Interviewer: The target is an iron-binding zinc finger CDGSH type domain-containing protein: MSASIVPYEDGPLIVRGDFELRTPDGQPIDPGRGTVALCRCGRSAIKPFCDGTHKAVRFKAGTGRESPAPRQDRL

The starting nanobody, numbered sequentially like the target, is: QVQLVESGGGSVQAGGSLRLSCAASGNTSSIDSMGWFRQGPGKEREGVASIIIRYGRTYYTDSVKGRFTISQDNAKNTIYLQMNSLKPEDTAMYFCAGANLLGLPLEYEELYDYWGRGTQVTVSS

Backbone model:
């Protein structure tokens, strides 16, 4: 089975399916669940998991692949 | 297997208060977060409030902030929604929901795995 990772607008990444979470040295992070909400805003108090802090800090991010602005002359 | 049972609904005059309860039973160890949703006449169901059981982190939709409070029993199987300063627009079927998801599912309806049958709240002007 595969896993899916879905960015929610201005919020977390939602991960479902068959996946592993690990520290960089390979130690498993076992959530005990088949679905997790991963922090995207960097401000959660329970990283790597979302705790809703993205709402309080008014984090902004889209749901798809973003590109840099095509013109920089406005700055 | 998880069952969620709401209670505390009813009719009240505008400005009044109600307290909803949601008792969870069965395999409650599979519930990391719980929340309240509501569906008013002719409207889509919307999130009202949610809580991470373990950490007490909460979310409220803007229209209820300062008026509604989600809380939990120390026994860990029941959440409450204290609804104060009720308005006619709060009239809805209120649903309890539970999530087998690590993280706060907020208003994202599709992240909740377990649903109660709902309890009606009617606020008359």
């Amino acid at each position: 089975m595969s896993a899916s990772i879905v960015p929610y607008e201005d919020g977390p990444l939602i991960v479902r399916g068959d996946f592993e979470l690990r520290t960089p040295d390979g130690q498993p992070i076992d959530p005990g669940r088949g679905t997790v909400a991963l922090c995207r805003c960097g401000r959660s108090a329970i990283k790597p998991f979302c705790d809703g802090t993205h709402k309080a800090v008014r984090f902004k991010a889209g749901t798809g692949r973003e590109s840099p602005a095509p013109r920089q002359d406005r700055l | 297997q998880v069952q969620l049972v709401e209670s505390g609904g009813g009719s009240v005059q505008a400005g009044g208060s109600l307290r909803l309860s949601c008792a969870a039973s069965g395999n409650t160890s599979s519930i990391d977060s719980m929340g309240w949703f509501r569906q008013g006449p002719g409207k889509e169901r919307e999130g009202v409030a949610s809580i991470i059981i373990r950490y007490g982190r909460t979310y409220y939709t803007d229209s209820v902030k300062g008026r509604f409070t989600i809380s939990q029993d120390n026994a860990k199987n029941t959440i409450y929604l204290q609804m104060n300063s009720l308005k006619p627009e709060d009239t809805a079927m209120y649903f309890c929901a539970g999530a087998n998801l690590l993280g706060l599912p907020l208003e994202y309806e599709e992240l909740y795995d377990y649903w109660g049958r709902g309890t009606q709240v009617t606020v008359s002007s």

Designer: All structures and binding effects here are computational predictions, not experimental measurements.

Interviewer: The binder's Leu104 rests on target Asp51 and shares a backbone hydrogen bond with Cys50, while its Leu106 touches target His54 and Lys55. What happens to predicted binding with L104N/L106V?

Designer: It improves greatly, and both swaps carry forward. Those contacts persist, Asn104 adds a hydrogen bond to the target's Asp51 backbone, and binder Tyr108 gains one to target His54. The polar pairings may help, though this variant cannot separate the swaps.

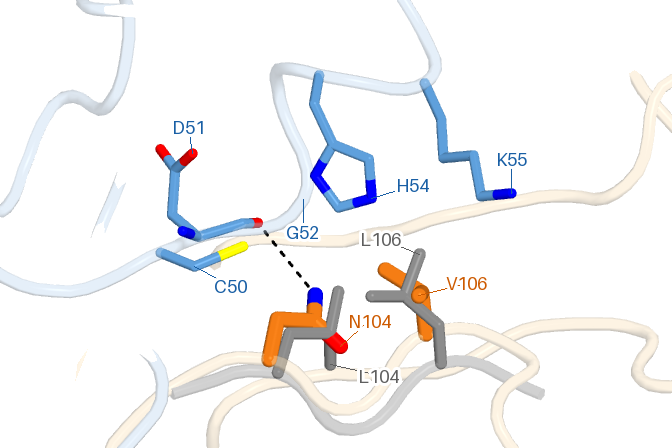
L104N/L106V beside target Cys50, Asp51, His54 and Lys55, with old side chains gray, new ones orange and target residues blue. Here and below, any dashes link polar atoms that lie close in one sampled model; a bond that most other predictions lack is treated as absent in the text.

Interviewer: N104M replaces the amide that bonds to target Asp51. Is this variant predicted to bind more tightly than the best design so far?

Designer: No, it is predicted to bind more weakly. Methionine lies against target Cys50, Asp51 and Gly52, but that apparently cannot make up for the lost side-chain hydrogen bond.

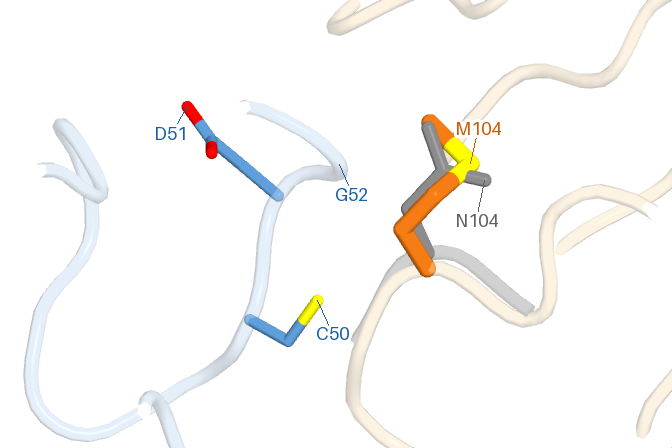
N104M beside target Cys50, Asp51 and Gly52.

Interviewer: Binder Asp32 forms a salt bridge with target Arg33, and binder Tyr55 touches target Ile46. Would D32Y/Y55L be expected to bind less well?

Designer: Yes, much weaker binding is expected. Tyr32 finds no steady partner, and Leu55 only grazes Ile46. Hydrogen bonds from binder Asn100 and Leu102 to target Arg33 and Ala37 also disappear, suggesting the disturbance spreads into CDR3.

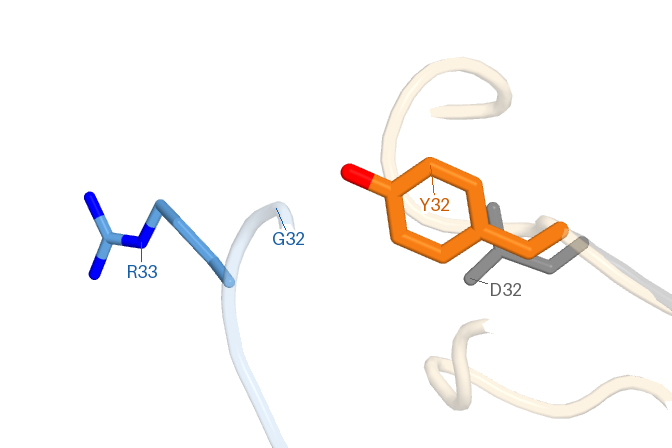
D32Y beside target Gly32 and Arg33.

Interviewer: Gly103, in the binder's CDR3, just brushes target Ala37 and Cys50. Would G103L be expected to bind better or worse?

Designer: Far worse, with no reliable placement on the target, so contacts cannot explain it. Possibly the loop needs glycine's small size or backbone freedom here.

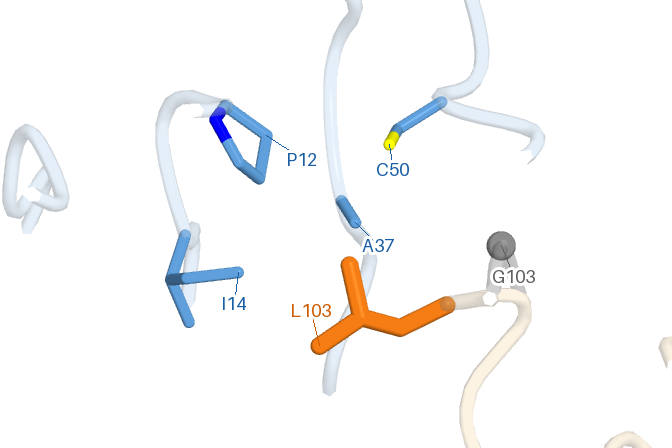
G103L laid onto the earlier design's pose, near target Pro12, Ile14, Ala37 and Cys50.

Interviewer: What happens if D32V alone replaces the aspartate paired with target Arg33?

Designer: Predicted binding gets much weaker, and no dependable arrangement emerges. Valine removes the charge and adds a branch close to the CDR1 backbone; either could be responsible.

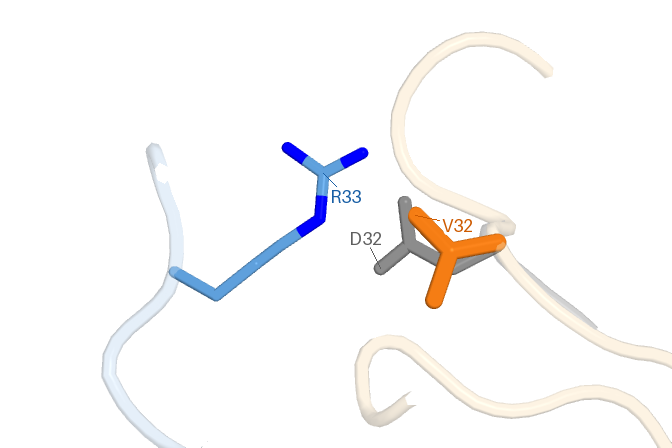
D32V laid onto the earlier design's pose, near target Arg33.

Interviewer: Binder Leu102 nestles against target Pro31 and Phe49, with backbone hydrogen bonds to Thr35 and Ala37. Does L102M tighten predicted binding?

Designer: Yes, and it joins the best design so far. Methionine keeps those contacts and adds target Val36, although binder Asn100 loses its hydrogen bond to target Arg33. The longer, flexible chain probably fits this hydrophobic patch more fully.

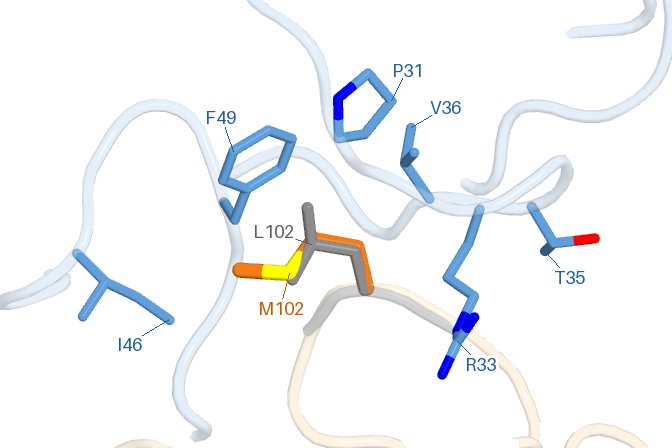
L102M among target Pro31, Thr35, Val36 and Phe49.

Interviewer: N104D turns the amide bonded to target Asp51 into an acid. Is weaker binding expected?

Designer: Yes, a large loss is predicted. The hydrogen bond to Asp51 vanishes, and binder Val106 loses contact with target Lys55. Aspartate cannot donate a side-chain hydrogen bond, and its negative charge may also repel Asp51.

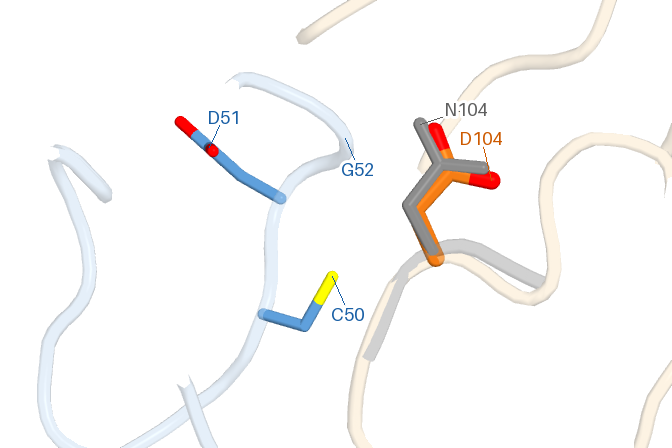
N104D beside target Cys50, Asp51 and Gly52.

Interviewer: Binder Glu110 touches and hydrogen bonds to target Tyr8. Would E110D be predicted to bind better or worse?

Designer: Neither; the prediction is about the same, so Glu110 stays. The shorter acid makes both interactions, suggesting some latitude in reach.

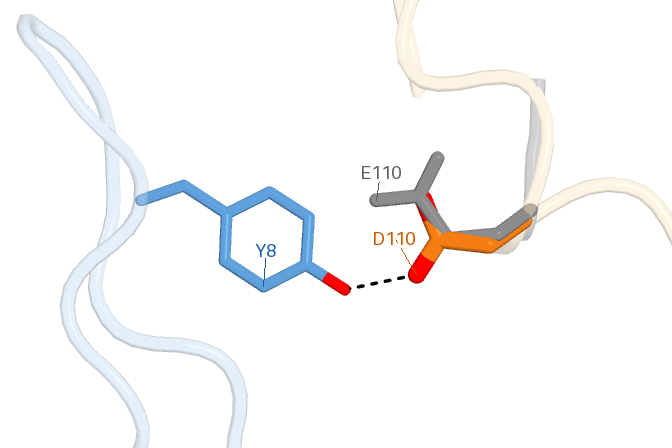
E110D beside target Tyr8.

Interviewer: Binder Asp32 and Glu107 form salt bridges with target Arg33 and Lys55, respectively. What happens with D32A/E107D?

Designer: Predicted binding improves, and both swaps are kept. Ala32 still touches Arg33, Asp107 preserves the bridge to Lys55, and binder Asn100 regains its hydrogen bond to Arg33. The salt bridge at position 32 therefore seems dispensable, and valine and tyrosine may instead have had unsuitable shapes.

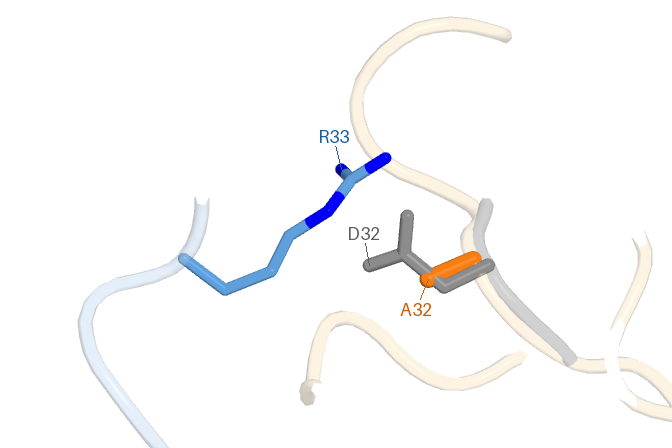
D32A beside target Arg33.

Interviewer: D107E restores the longer acid opposite target Lys55. Is it predicted to bind more tightly than the best design so far?

Designer: No, computed binding is weaker, which shows that Asp107 contributes when Ala32 is present. Both acids form the salt bridge, so the contacts don't explain the preference.

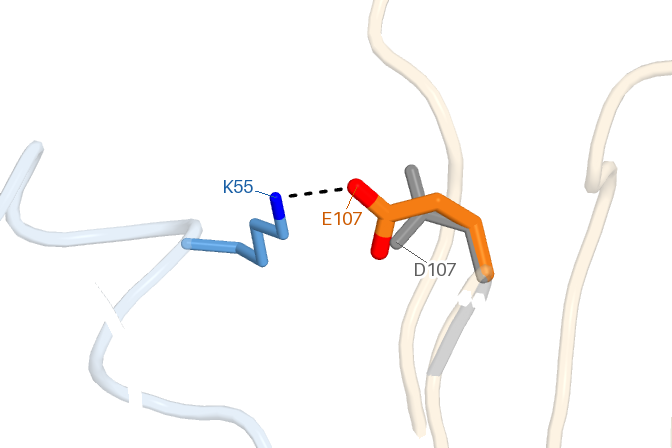
D107E beside target Lys55.

Interviewer: Binder Ile31 skims target Arg33, and binder Ile52 rests on target Asp51. Would one expect I31E/I52M to bind less well?

Designer: No, comparable binding is expected, and neither swap is kept. Glu31 only brushes target Pro31, Gly32 and Arg33, while Met52 adds target Ile46. These changes may matter little or offset each other.

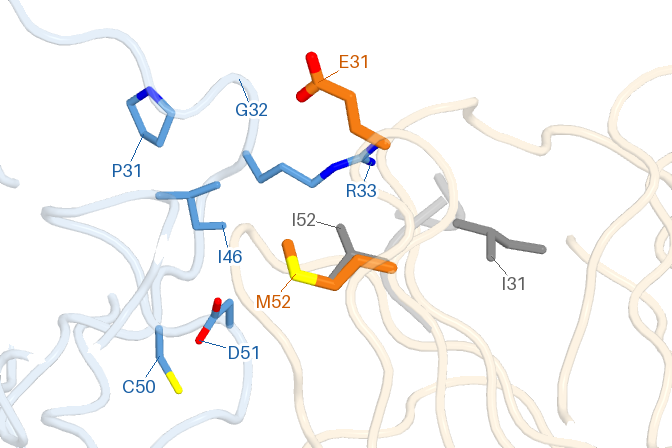
I31E/I52M near target Pro31, Arg33, Ile46 and Asp51.

Interviewer: Binder Asn104 and Glu110 hydrogen bond to target Asp51 and Tyr8, respectively. Would N104H/E110M be better or worse?

Designer: Far worse, by prediction. His104 lies against target Cys50, Asp51 and Gly52, while Met110 scarcely reaches target Tyr8 and Arg16. Both side-chain hydrogen bonds are gone, and either loss could contribute.

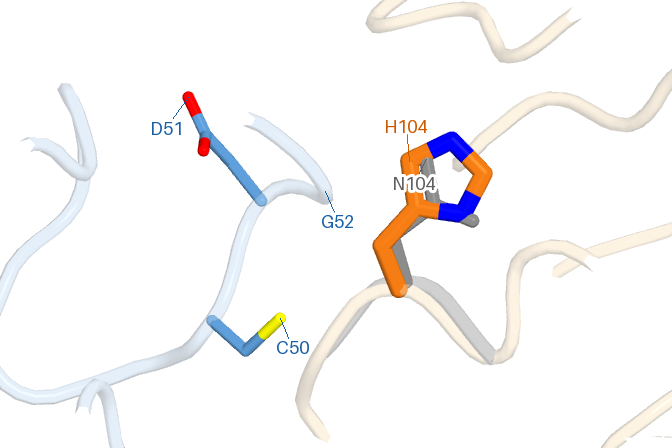
N104H beside target Cys50, Asp51 and Gly52.

Interviewer: Binder Leu101 leans on target Thr35. What does L101T do?

Designer: Predicted binding weakens. Threonine touches both Thr35 and Val36 on the target, so no lost contact accounts for it. Leucine's larger nonpolar surface may simply cover this spot better.

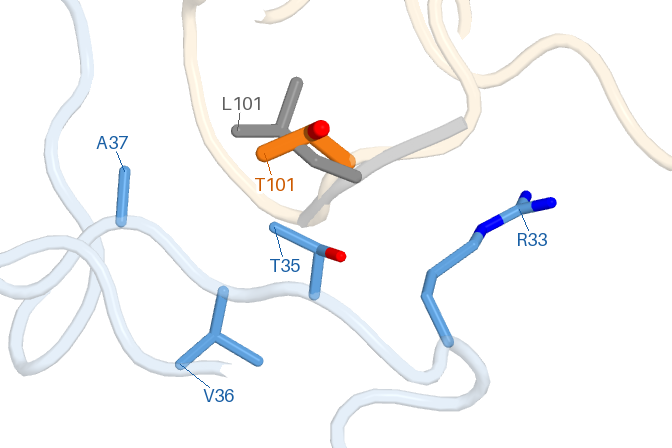
L101T beside target Arg33, Thr35, Val36 and Ala37.

Interviewer: Binder Ile31 grazes target Arg33, while binder Met102 sits against target Pro31, Val36 and Phe49. Does I31D/M102I tighten modelled binding?

Designer: No, it weakens it. Asp31 has no stable contact, Ile102 misses Pro31, and binder Ser29, Ala32 and Asn100 lose their interactions with Arg33. Isoleucine's shorter reach may matter, but either swap could be responsible.

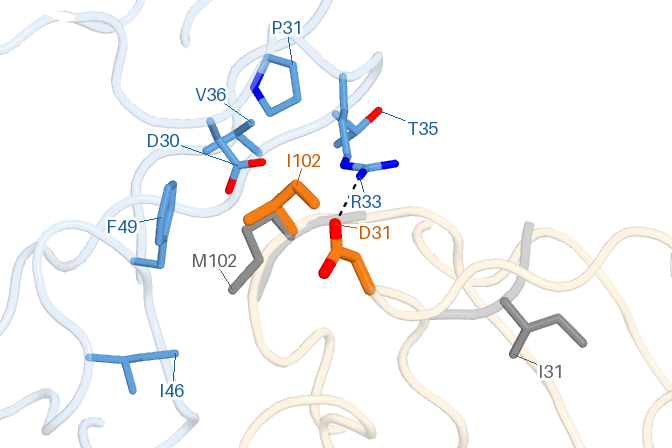
I31D/M102I near target Pro31, Arg33, Val36 and Phe49.

Interviewer: Binder Asn104 touches target Gly52 and bonds to the Asp51 backbone. Would one anticipate a loss from restoring leucine with N104L?

Designer: Yes, much weaker binding is predicted. Both interactions disappear, and binder Ala32 parts from target Arg33. This isolates asparagine's value: every alternative tried lacks its bond to Asp51, making that the likely reason.

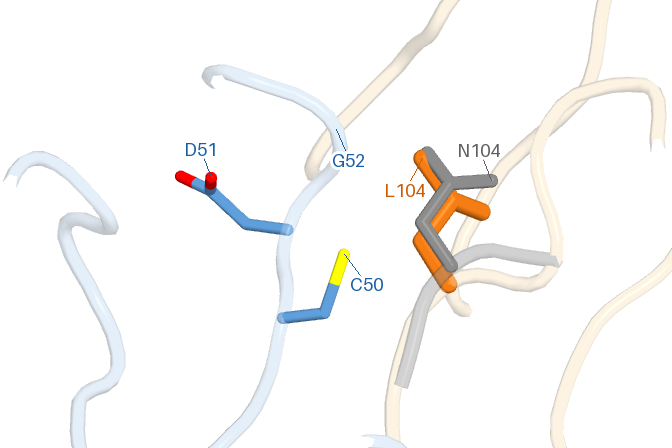
N104L beside target Cys50, Asp51 and Gly52.

Interviewer: Binder Asn100 hydrogen bonds to target Arg33, and binder Leu101 touches target Thr35. Would N100D/L101R fare better or worse?

Designer: Predicted binding is far worse, and the placement is too uncertain to read contacts. Two new charges might unsettle this stretch of CDR3, but their effects cannot be separated.

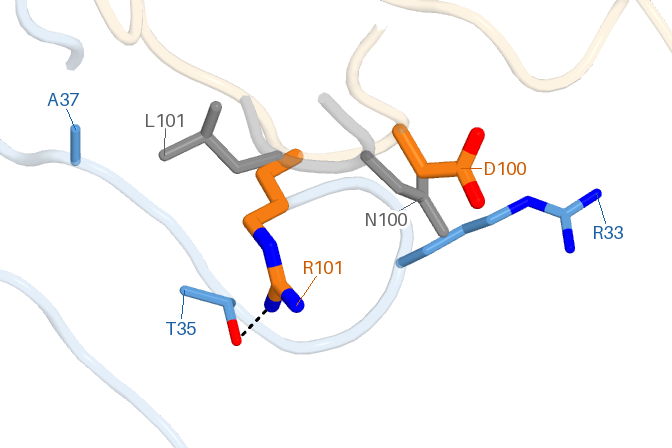
N100D/L101R near target Arg33, Thr35 and Ala37.

Interviewer: Binder Tyr108 contacts target Tyr8, Pro12 and Lys55 and hydrogen bonds to His54. What happens with Y108W?

Designer: Computed binding gets weaker. Tryptophan touches Tyr8, Pro12 and His54 but gives up the hydrogen bond and the Lys55 contact. Tyrosine's smaller ring and hydroxyl seem better matched to this partly polar site.

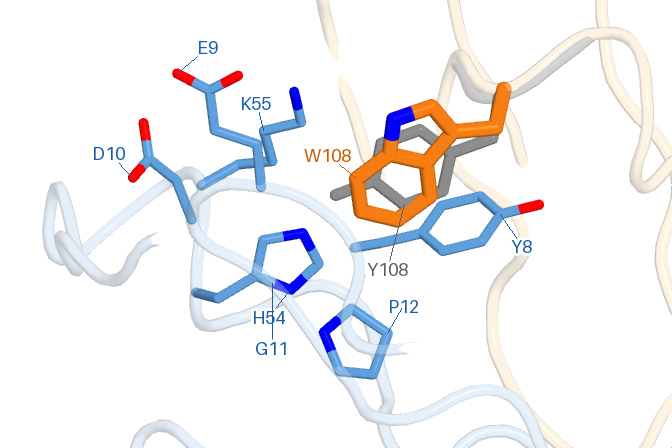
Y108W among target Tyr8, Pro12, His54 and Lys55.

Interviewer: L101Q replaces the leucine resting on target Thr35. Is tighter binding predicted?

Designer: No, far weaker binding is predicted, with no trustworthy arrangement to inspect. Together with threonine, glutamine suggests that this position prefers a hydrophobic side chain.

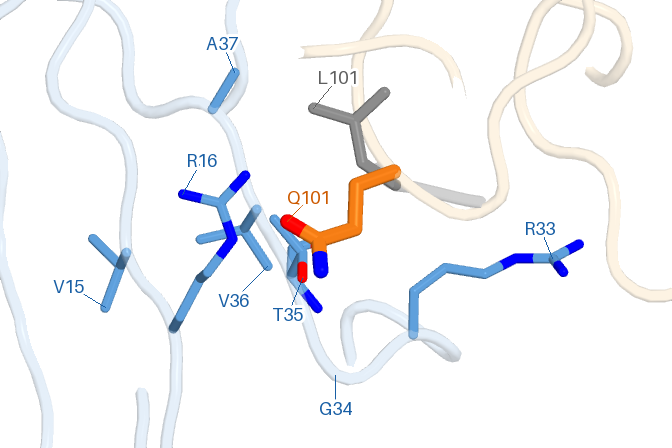
L101Q laid onto the earlier design's pose, near target Thr35, Val36 and Ala37.

Interviewer: L101H/Y108L changes that same leucine and the tyrosine bonded to target His54. Should we expect it to bind less well than the best design so far?

Designer: Yes, much less well is the expectation. The binder cannot be placed reliably, leaving the cause open. Losing leucine's hydrophobic surface, tyrosine's ring and hydroxyl, or both could explain it.

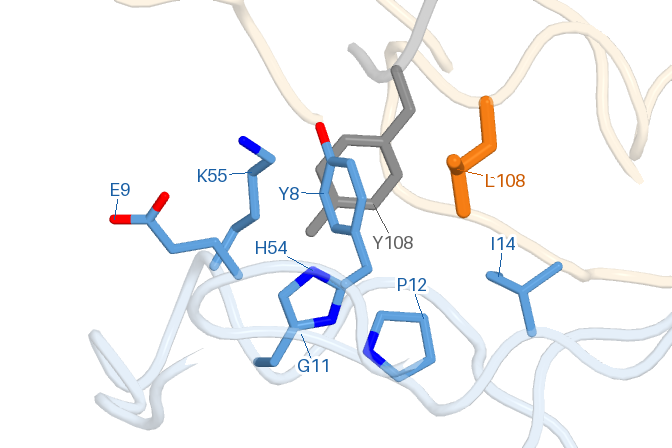
Y108L among target Tyr8, Pro12, His54 and Lys55.

Interviewer: Which design is best overall?

Designer: The one carrying D32A/L102M/L104N/L106V/E107D. It has a confidently modelled interface and is predicted to bind far better than the start. Its sequence is: QVQLVESGGGSVQAGGSLRLSCAASGNTSSIASMGWFRQGPGKEREGVASIIIRYGRTYYTDSVKGRFTISQDNAKNTIYLQMNSLKPEDTAMYFCAGANLMGNPVDYEELYDYWGRGTQVTVSS

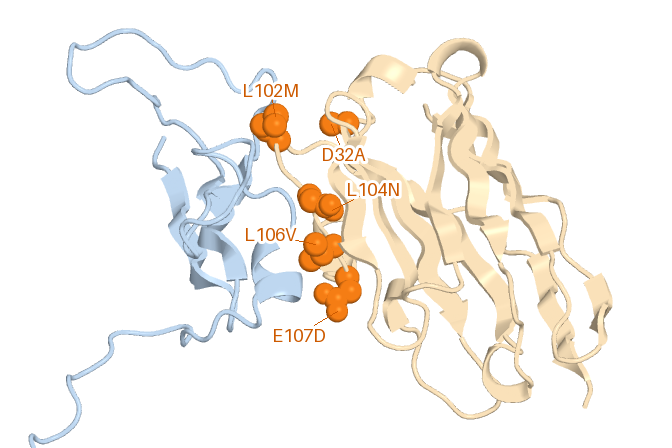
The final complex, with the target pale blue, the binder pale orange and side chains that differ from the start as orange spheres.

Interviewer: What does this target want from a binder?

Designer: The predictions favor a CDR3 whose backbone hydrogen bonds to target Thr35, Ala37 and Cys50. Along that loop, they favor hydrophobic leucine at 101, flexible methionine at 102 against target Pro31, Val36 and Phe49, glycine at 103, and asparagine at 104 to bond with the target's Asp51 backbone.

Farther along, they prefer the short acid Asp107 opposite target Lys55, and Tyr108 for its ring contacts and hydrogen bond to target His54. Either acid serves at binder position 110, and small alanine is accepted at 32.

They argue against valine and possibly bulkier residues at 32, polar replacements at 101, leucine at 103, tryptophan at 108, and giving up the amide at 104, even for a side chain that touches more of the target.